The binder covered a patch of strands and adjoining loops on a lactococcin 972 family bacteriocin from Streptomyces, a surface where aromatic side chains lay among arginines and acidic residues. No assay was performed, and every structure and effect on binding described here was predicted by a model.

Target sequence: MKRTAALVTATAVLTLGTGLTTPAFASTAAITTVRYGSTEAQLDNNPGNGAASWIWVWNPVKPAAVDYEDYNGNVHRLYVDAGHAATTQPPVDIWRIRACQYETNGIGYYFCGNWS

Starting binder: NEVEEVEVENLSPNFSEEEAKRALQAAARRALRETPGAARARAWLVSTEDRDDGYYAQYETDALDADGNVIGENAIFLFRRRPQ

Structure prediction before any mutation:
Amino acid sequence: MKRTAALVTATAVLTLGTGLTTPAFASTAAITTVRYGSTEAQLDNNPGNGAASWIWVWNPVKPAAVDYEDYNGNVHRLYVDAGHAATTQPPVDIWRIRACQYETNGIGYYFCGNWS
Amino acid sequence: NEVEEVEVENLSPNFSEEEAKRALQAAARRALRETPGAARARAWLVSTEDRDDGYYAQYETDALDADGNVIGENAIFLFRRRPQ
């Protein structure tokens, strides 16, 4: 699995640069960033590459995932291995995401924080 | 917040009751710890997924305050790796 998007350079400059003078997680921005445990995920509903949406997830130490929901109520999931980032460009608009982190307690499981 | 017994609705057929309850109890305790004001948690099976690497069972977990209002919404999905 590899990083496939120039997310950090383009998205961070456009959205988070202005969002840092207000709380970085402002719901009015095109970019939504969520964090849970060591997992970080982002949603861009209006990426500059012509796609409908763009999803990114990363975790430096554990396997992780991001759930993303379209306006029809369908929930989708993107998995990533520990130490890697993953991205996808759904052909539909996405209105919320949640970050998930892999854990073990006898068996493996992913635990997800709140939708954002 | 004190951890209450987790109410489990519908167990996934691909996980034993013991496995599922152990993981869901741990998830419920985490949800309560992370949600100030929560008094109890509950979990129920939402969906399953059969992927190339294994079988997944997704549960939604609510954290509830003392009045029974939902004040936290989490998820846990259990994973069993497919034998090679």

In the starting design, the binder's third strand paired through its backbone with the target's G108, Y110 and C112. Its first two strands reached the target's R77, Y79 and R98, while its helix lay across Y36, I107, Y109 and F111. Each trial made one replacement in the baseline, the best design so far, and was compared with it.

With E4V, the first trial, the binder's predicted affinity for the target fell. The binder's E4 sat in a loop with no steady target contact, and the valine variant could not be placed reliably on the target. The contacts did not explain the loss.

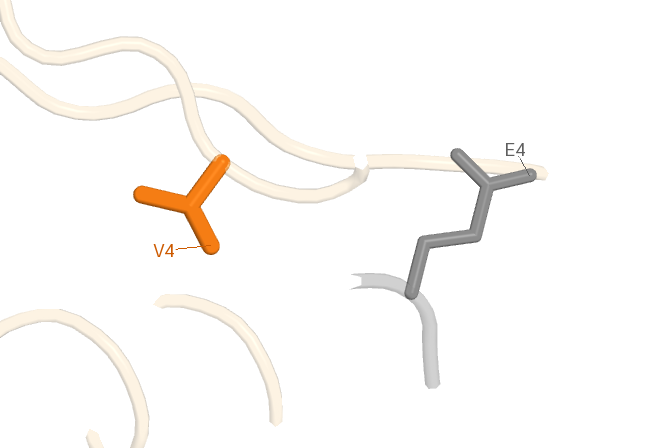
E4V laid onto the earlier design's pose, with the old side chain gray and the new one orange; target residues, blue in these close-ups, are too distant to appear. Each close-up shows one of several predicted models, with close polar atoms joined by dashes; some don't hold up in repeat predictions, and the text doesn't count them.

The Y56P variant, set against the baseline, was predicted to be a far weaker binder. Y56, in the binder's second strand, had packed against the target's Y79 and Y110, whereas the variant had no dependable pose. Proline removes both the aromatic ring and the backbone NH used in strand pairing, so packing and fold may both have suffered.

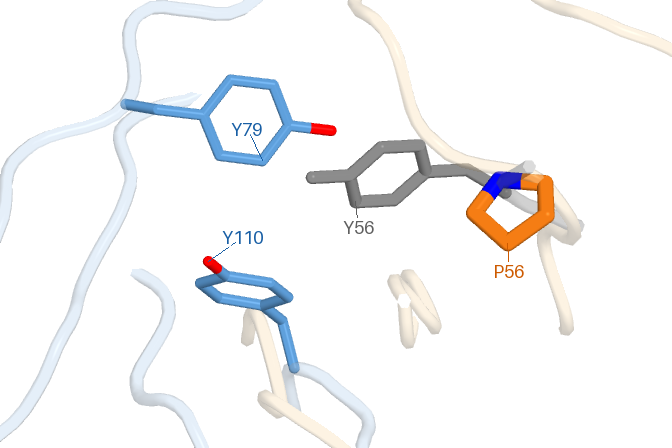
Y56P laid onto the earlier design's pose, with the target's Y79 and Y110.

R51Y, compared with the baseline, came out far weaker in the prediction. R51, in the binder's first strand, had rested on the target's Y79, and with tyrosine the binding arrangement became uncertain. Arginine can lay a flexible, positively charged side chain over an aromatic ring, which a stiffer, neutral tyrosine may have been unable to imitate.

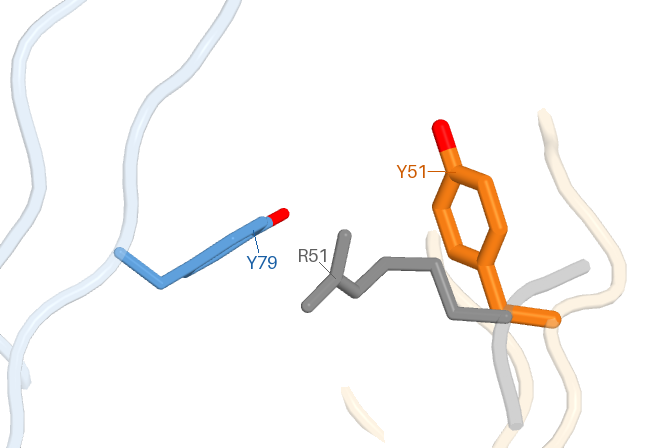
R51Y laid onto the earlier design's pose, with the target's Y79.

F77M was flagged for a possible large loss of predicted affinity. The binder's F77, in the third strand, had packed against the target's R77, Y79, C100, Y110 and C112, with its backbone hydrogen-bonded to Y110. No trustworthy pose emerged for the variant. Methionine is also hydrophobic, so the site probably needed the breadth and rigidity of a ring.

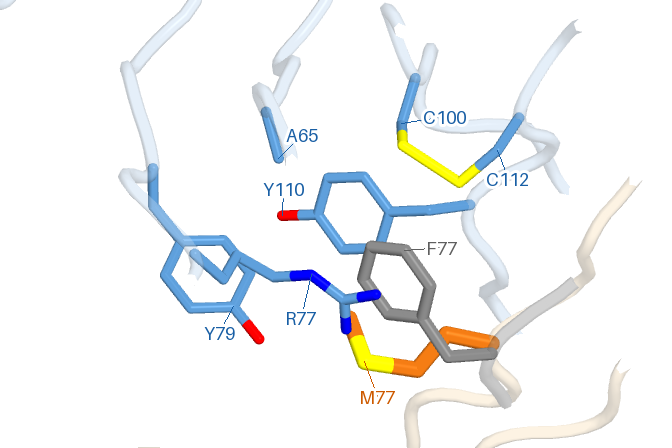
F77M with the target's A65, R77, Y79, C100, Y110 and C112.

According to the prediction, E73D made the binder much worse at holding the target. The binder's E73, also in the third strand, had a backbone hydrogen bond with the target's N114, and the variant's placement was unclear. Aspartate keeps the charge but is shorter and less suited to strands, so reach or backbone shape may have mattered.

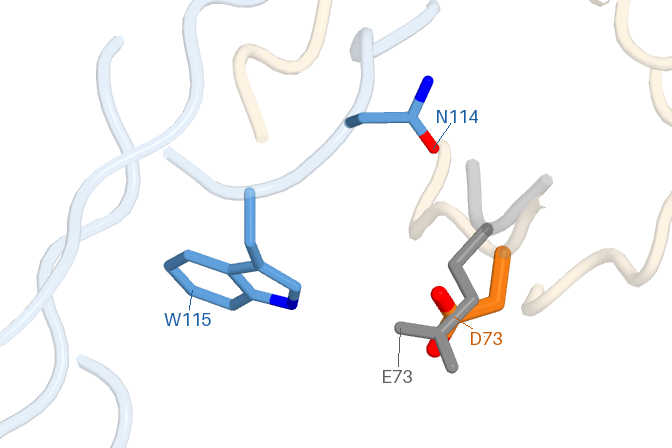
E73D laid onto the earlier design's pose, with the target's N114 and W115.

With I76Y, the modelled complex seemed far more loosely bound. The binder's I76 had packed on the target's Y109 from the middle of the pairing strand, and the variant settled into no clear pose. Isoleucine is compact and favors strands, and the longer tyrosine may have crowded the junction.

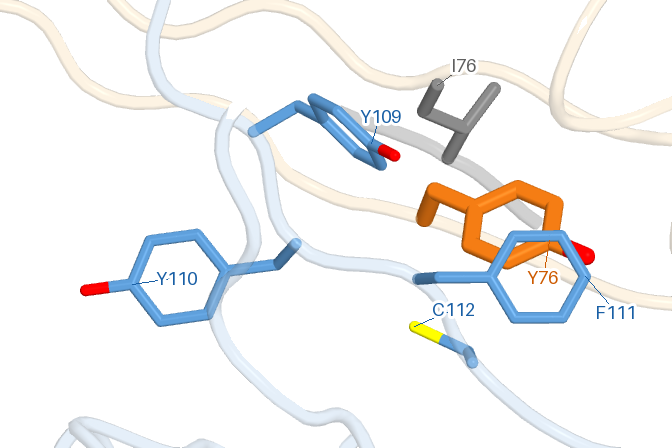
I76Y laid onto the earlier design's pose, with the target's Y109, Y110, F111 and C112.

With T61I, the predicted affinity rose sharply. T61, in the binder's second strand, had made no steady target contact, and isoleucine only grazed the target's F111. So light a touch hardly explained the gain. Exchanging a hydroxyl for hydrocarbon while keeping a branched side chain may have firmed up the binder's own packing near F111. T61I was carried forward into the baseline.

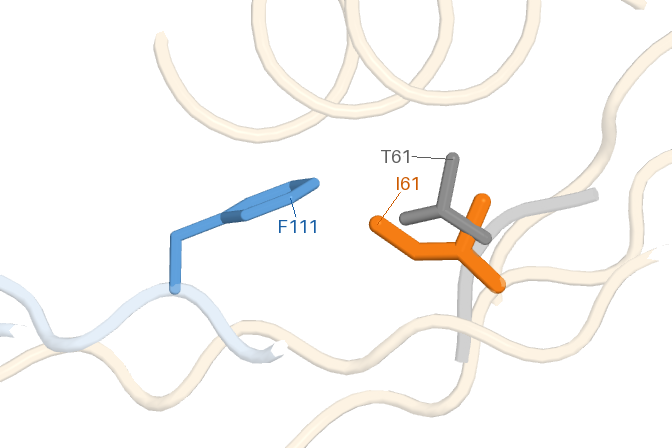
T61I with the target's F111.

The Q58L variant was a far weaker predicted binder than this new baseline. Q58, in the binder's second strand, had hydrogen-bonded to the target's R77, while leucine merely brushed R77 and R98. The binder's E49 gained a salt bridge with R77, but that did not rescue the design. A hydrocarbon side chain probably made a poor neighbor for these arginines.

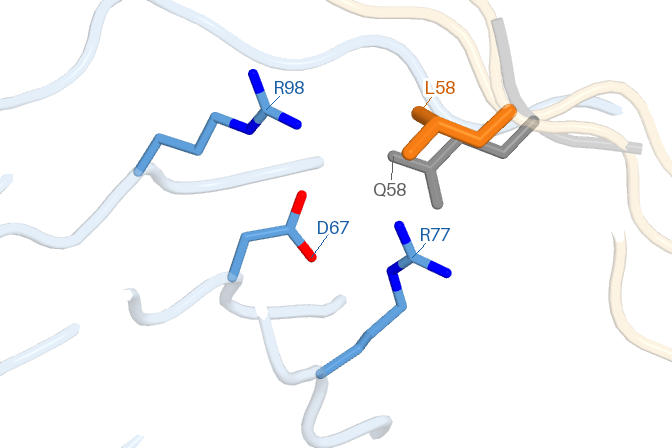
Q58L with the target's D67, R77 and R98.

R30M against the baseline was computed to be far weaker. From the binder's helix, R30 had formed a salt bridge with the target's E103, hydrogen-bonded to Y36 and packed on Y36 and F111. Methionine kept only the F111 packing, and the binder's E34 also lost its hydrogen bond to Y36. New contacts from the binder's A31, E34 and N74 apparently could not make up for the missing charged tip.

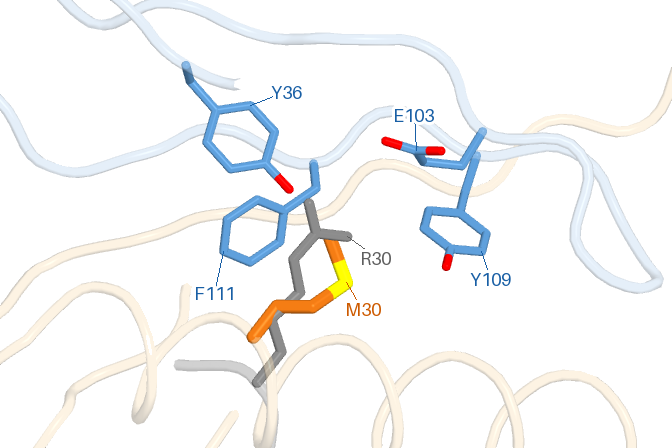
R30M with the target's Y36, E103, Y109 and F111.

A31M raised a flag for a possible steep drop in predicted affinity. A31, in the binder's helix, had lain just within reach of the target's F111, and the methionine variant could not be positioned with confidence. A light contact need not mean spare room, and the longer side chain may simply not have fitted.

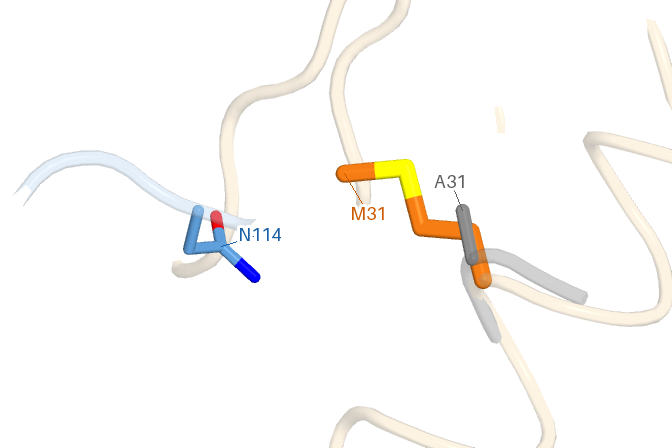
A31M laid onto the earlier design's pose, with the target's N114.

The prediction had E73R making the binder much worse at holding the target. In the baseline carrying T61I, the binder's E73 formed a salt bridge with the target's R96 and packed on W115, besides its backbone hydrogen bond with N114. Arginine lost these and put a positive charge close to R96. Together with E73D, this suggested that the position needed both a negative charge and glutamate's length.

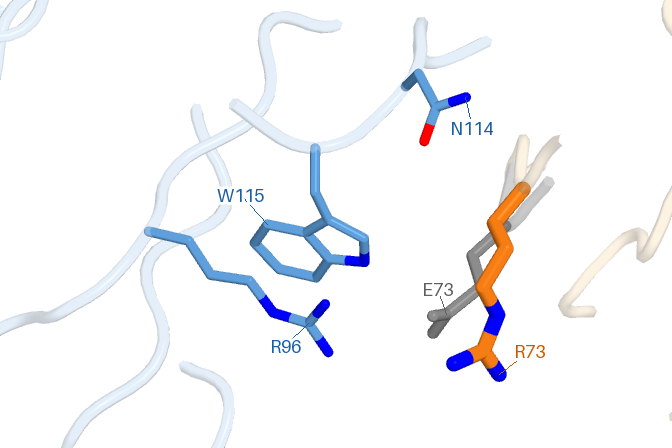
E73R with the target's R96, N114 and W115.

With E49Q, the modelled complex seemed about as tightly bound as before. E49, in the binder's first strand, had only skimmed the target's Y79, and glutamine made a similarly faint contact with V8. The charge at this marginal position appeared to matter little, and the baseline kept E49.

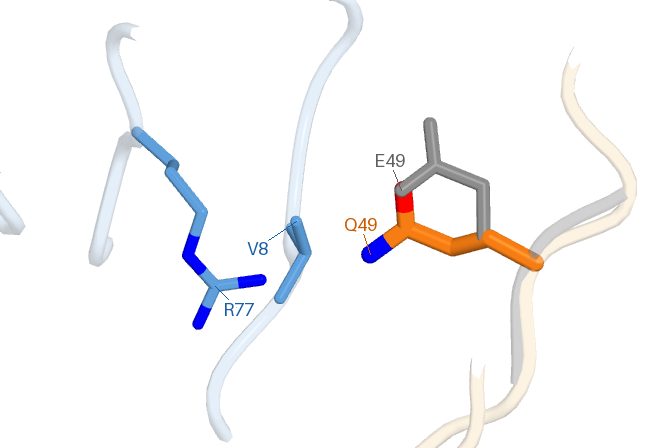
E49Q, with the old binder laid onto the new pose and the target's V8 and R77 drawn.

With Y56H, the computed affinity fell steeply. The binder's tyrosine had packed on the target's Y79 and Y110. Histidine kept the Y79 packing and added a hydrogen bond to it, but no longer packed on Y110. The smaller, more polar ring was seemingly a poor stand-in for tyrosine, even with a new bond.

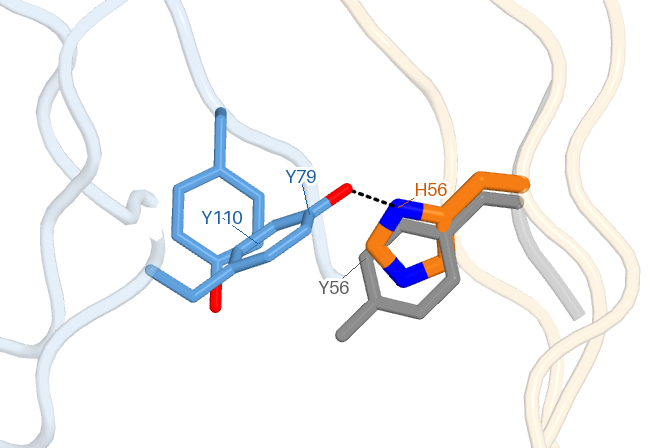
Y56H with the target's Y79 and Y110.

The binder's F79Y variant, set against the baseline, was predicted to bind more weakly. This third-strand position kept its backbone hydrogen bond with the target's G108, and the added hydroxyl found no target partner. Elsewhere, the binder's R51 lost its packing on the target's Y79, so the cost may have come from a small shift in the interface.

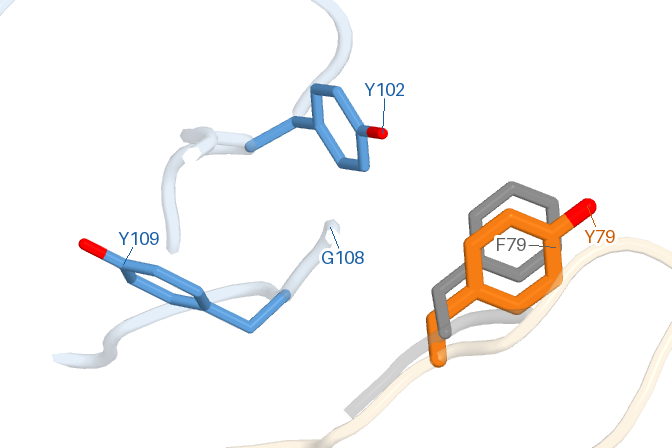
The binder's F79Y with the target's Y102, G108 and Y109.

R51Y, tried now against the baseline carrying T61I, was predicted to be far weaker. Where the binder's arginine had packed on the target's Y79, tyrosine made no lasting contact, and the binder's Y56 lost its hold on Y79 as well. R51 therefore seemed to support a neighboring contact in addition to its own.

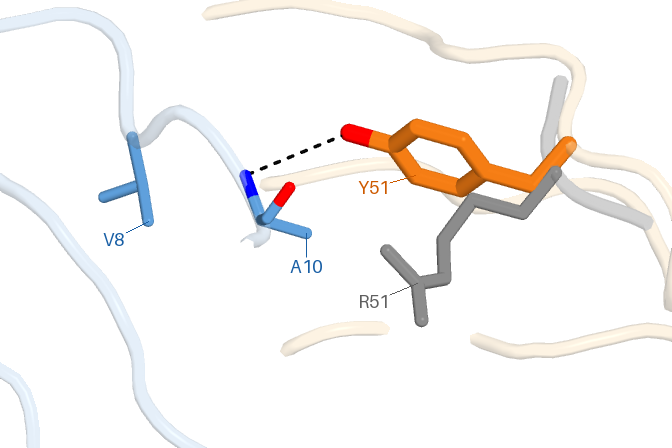
R51Y, with the old binder laid onto the new pose and the target's V8 and A10 drawn.

R30P was flagged for a possible major loss of computed affinity. Like methionine, proline kept the packing on the target's F111 but gave up Y36 and E103, and the binder's E34 again lost its hydrogen bond to Y36. The binder's A26 and A31 gained packing on the target's N105 and F111, respectively. Proline may have strained the helix, but the loss of arginine's polar contacts was the likely cause common to both variants.

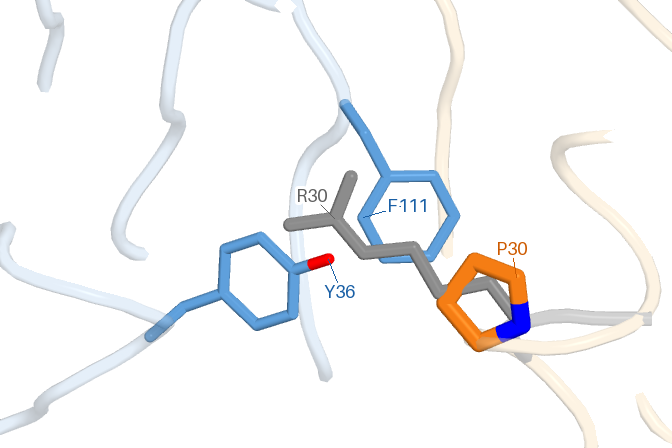
R30P with the target's Y36 and F111.

According to the prediction, Y56F left the binder much worse at holding the target. Phenylalanine packed on the target's Y79 and Y110 just as tyrosine had, so the contacts offered no explanation. With proline and histidine also faring badly, the position appeared to need the whole tyrosine, hydroxyl included.

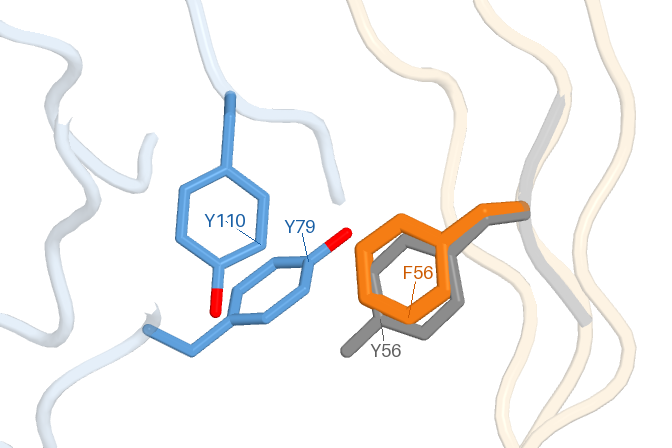
Y56F with the target's Y79 and Y110.

With Q58H, the modelled complex seemed more tightly bound. Histidine at this binder position kept the hydrogen bond to the target's R77 that glutamine had made and leucine had lost. No new contact accounted for the gain, though a more rigid side chain may have held its hydrogen-bonding atom in place more readily. Q58H joined T61I in the baseline.

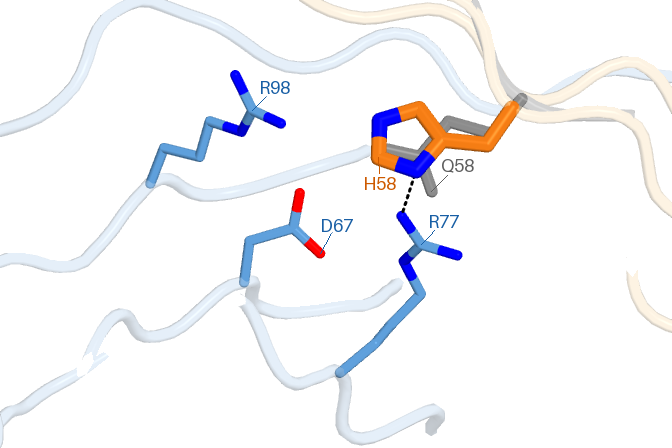
Q58H with the target's D67, R77 and R98.

With G72N, the predicted affinity stayed about where it was. G72, in the binder's third strand, had scarcely reached the target's N114, whereas asparagine packed on it and formed a hydrogen bond. Meanwhile the binder's F15 gained packing on the target's I107, and its E19 and A23 lost theirs. These changes may have offset one another, and G72N was not kept.

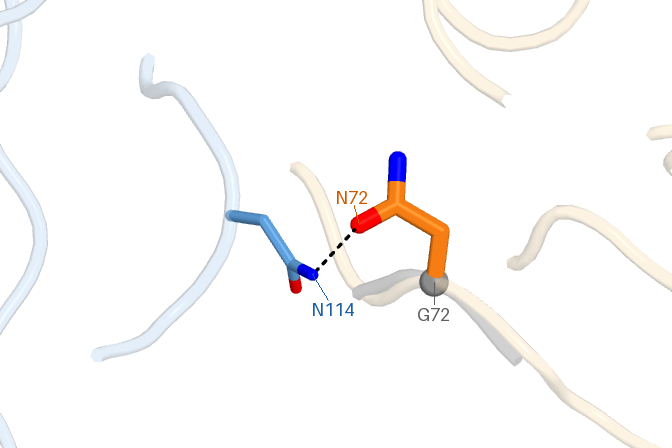
G72N with the target's N114.

The best design overall carried T61I and Q58H, and was predicted to bind far better than the starting design, with a confidently modelled interface.

Final binder: NEVEEVEVENLSPNFSEEEAKRALQAAARRALRETPGAARARAWLVSTEDRDDGYYAHYEIDALDADGNVIGENAIFLFRRRPQ

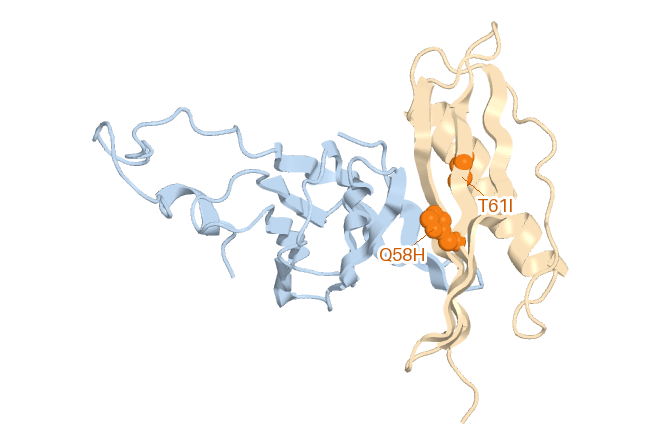
The whole final complex, with the target pale blue, the binder pale orange and the side chains that differ from the start as orange spheres.

For this target, the predictions favor a binder strand that pairs with the target's G108, Y110 and C112, carrying a compact isoleucine at 76 against Y109 and a phenylalanine at 77 against R77, C100, Y110 and C112. Around the target's Y79, they favor arginine at binder position 51 and tyrosine at 56. The target's arginines are best met by polar partners: histidine at 58 for R77, glutamate at 73 for R96 and, though it was never varied, glutamate at 60 for R98. Near the target's F111, the predictions favor isoleucine at binder position 61, a small residue at 31, and an arginine at 30 that also reaches Y36 and E103.

They argue against proline at binder positions 30 and 56, hydrocarbon in place of the polar groups at 30 and 58, a shorter or positive side chain at 73, extra bulk at 31 or 76, and loss of the ring at 77. Even removing a hydroxyl at 56 or adding one at 79 lowered the predicted affinity, and a new hydrogen bond was no guarantee of a better design.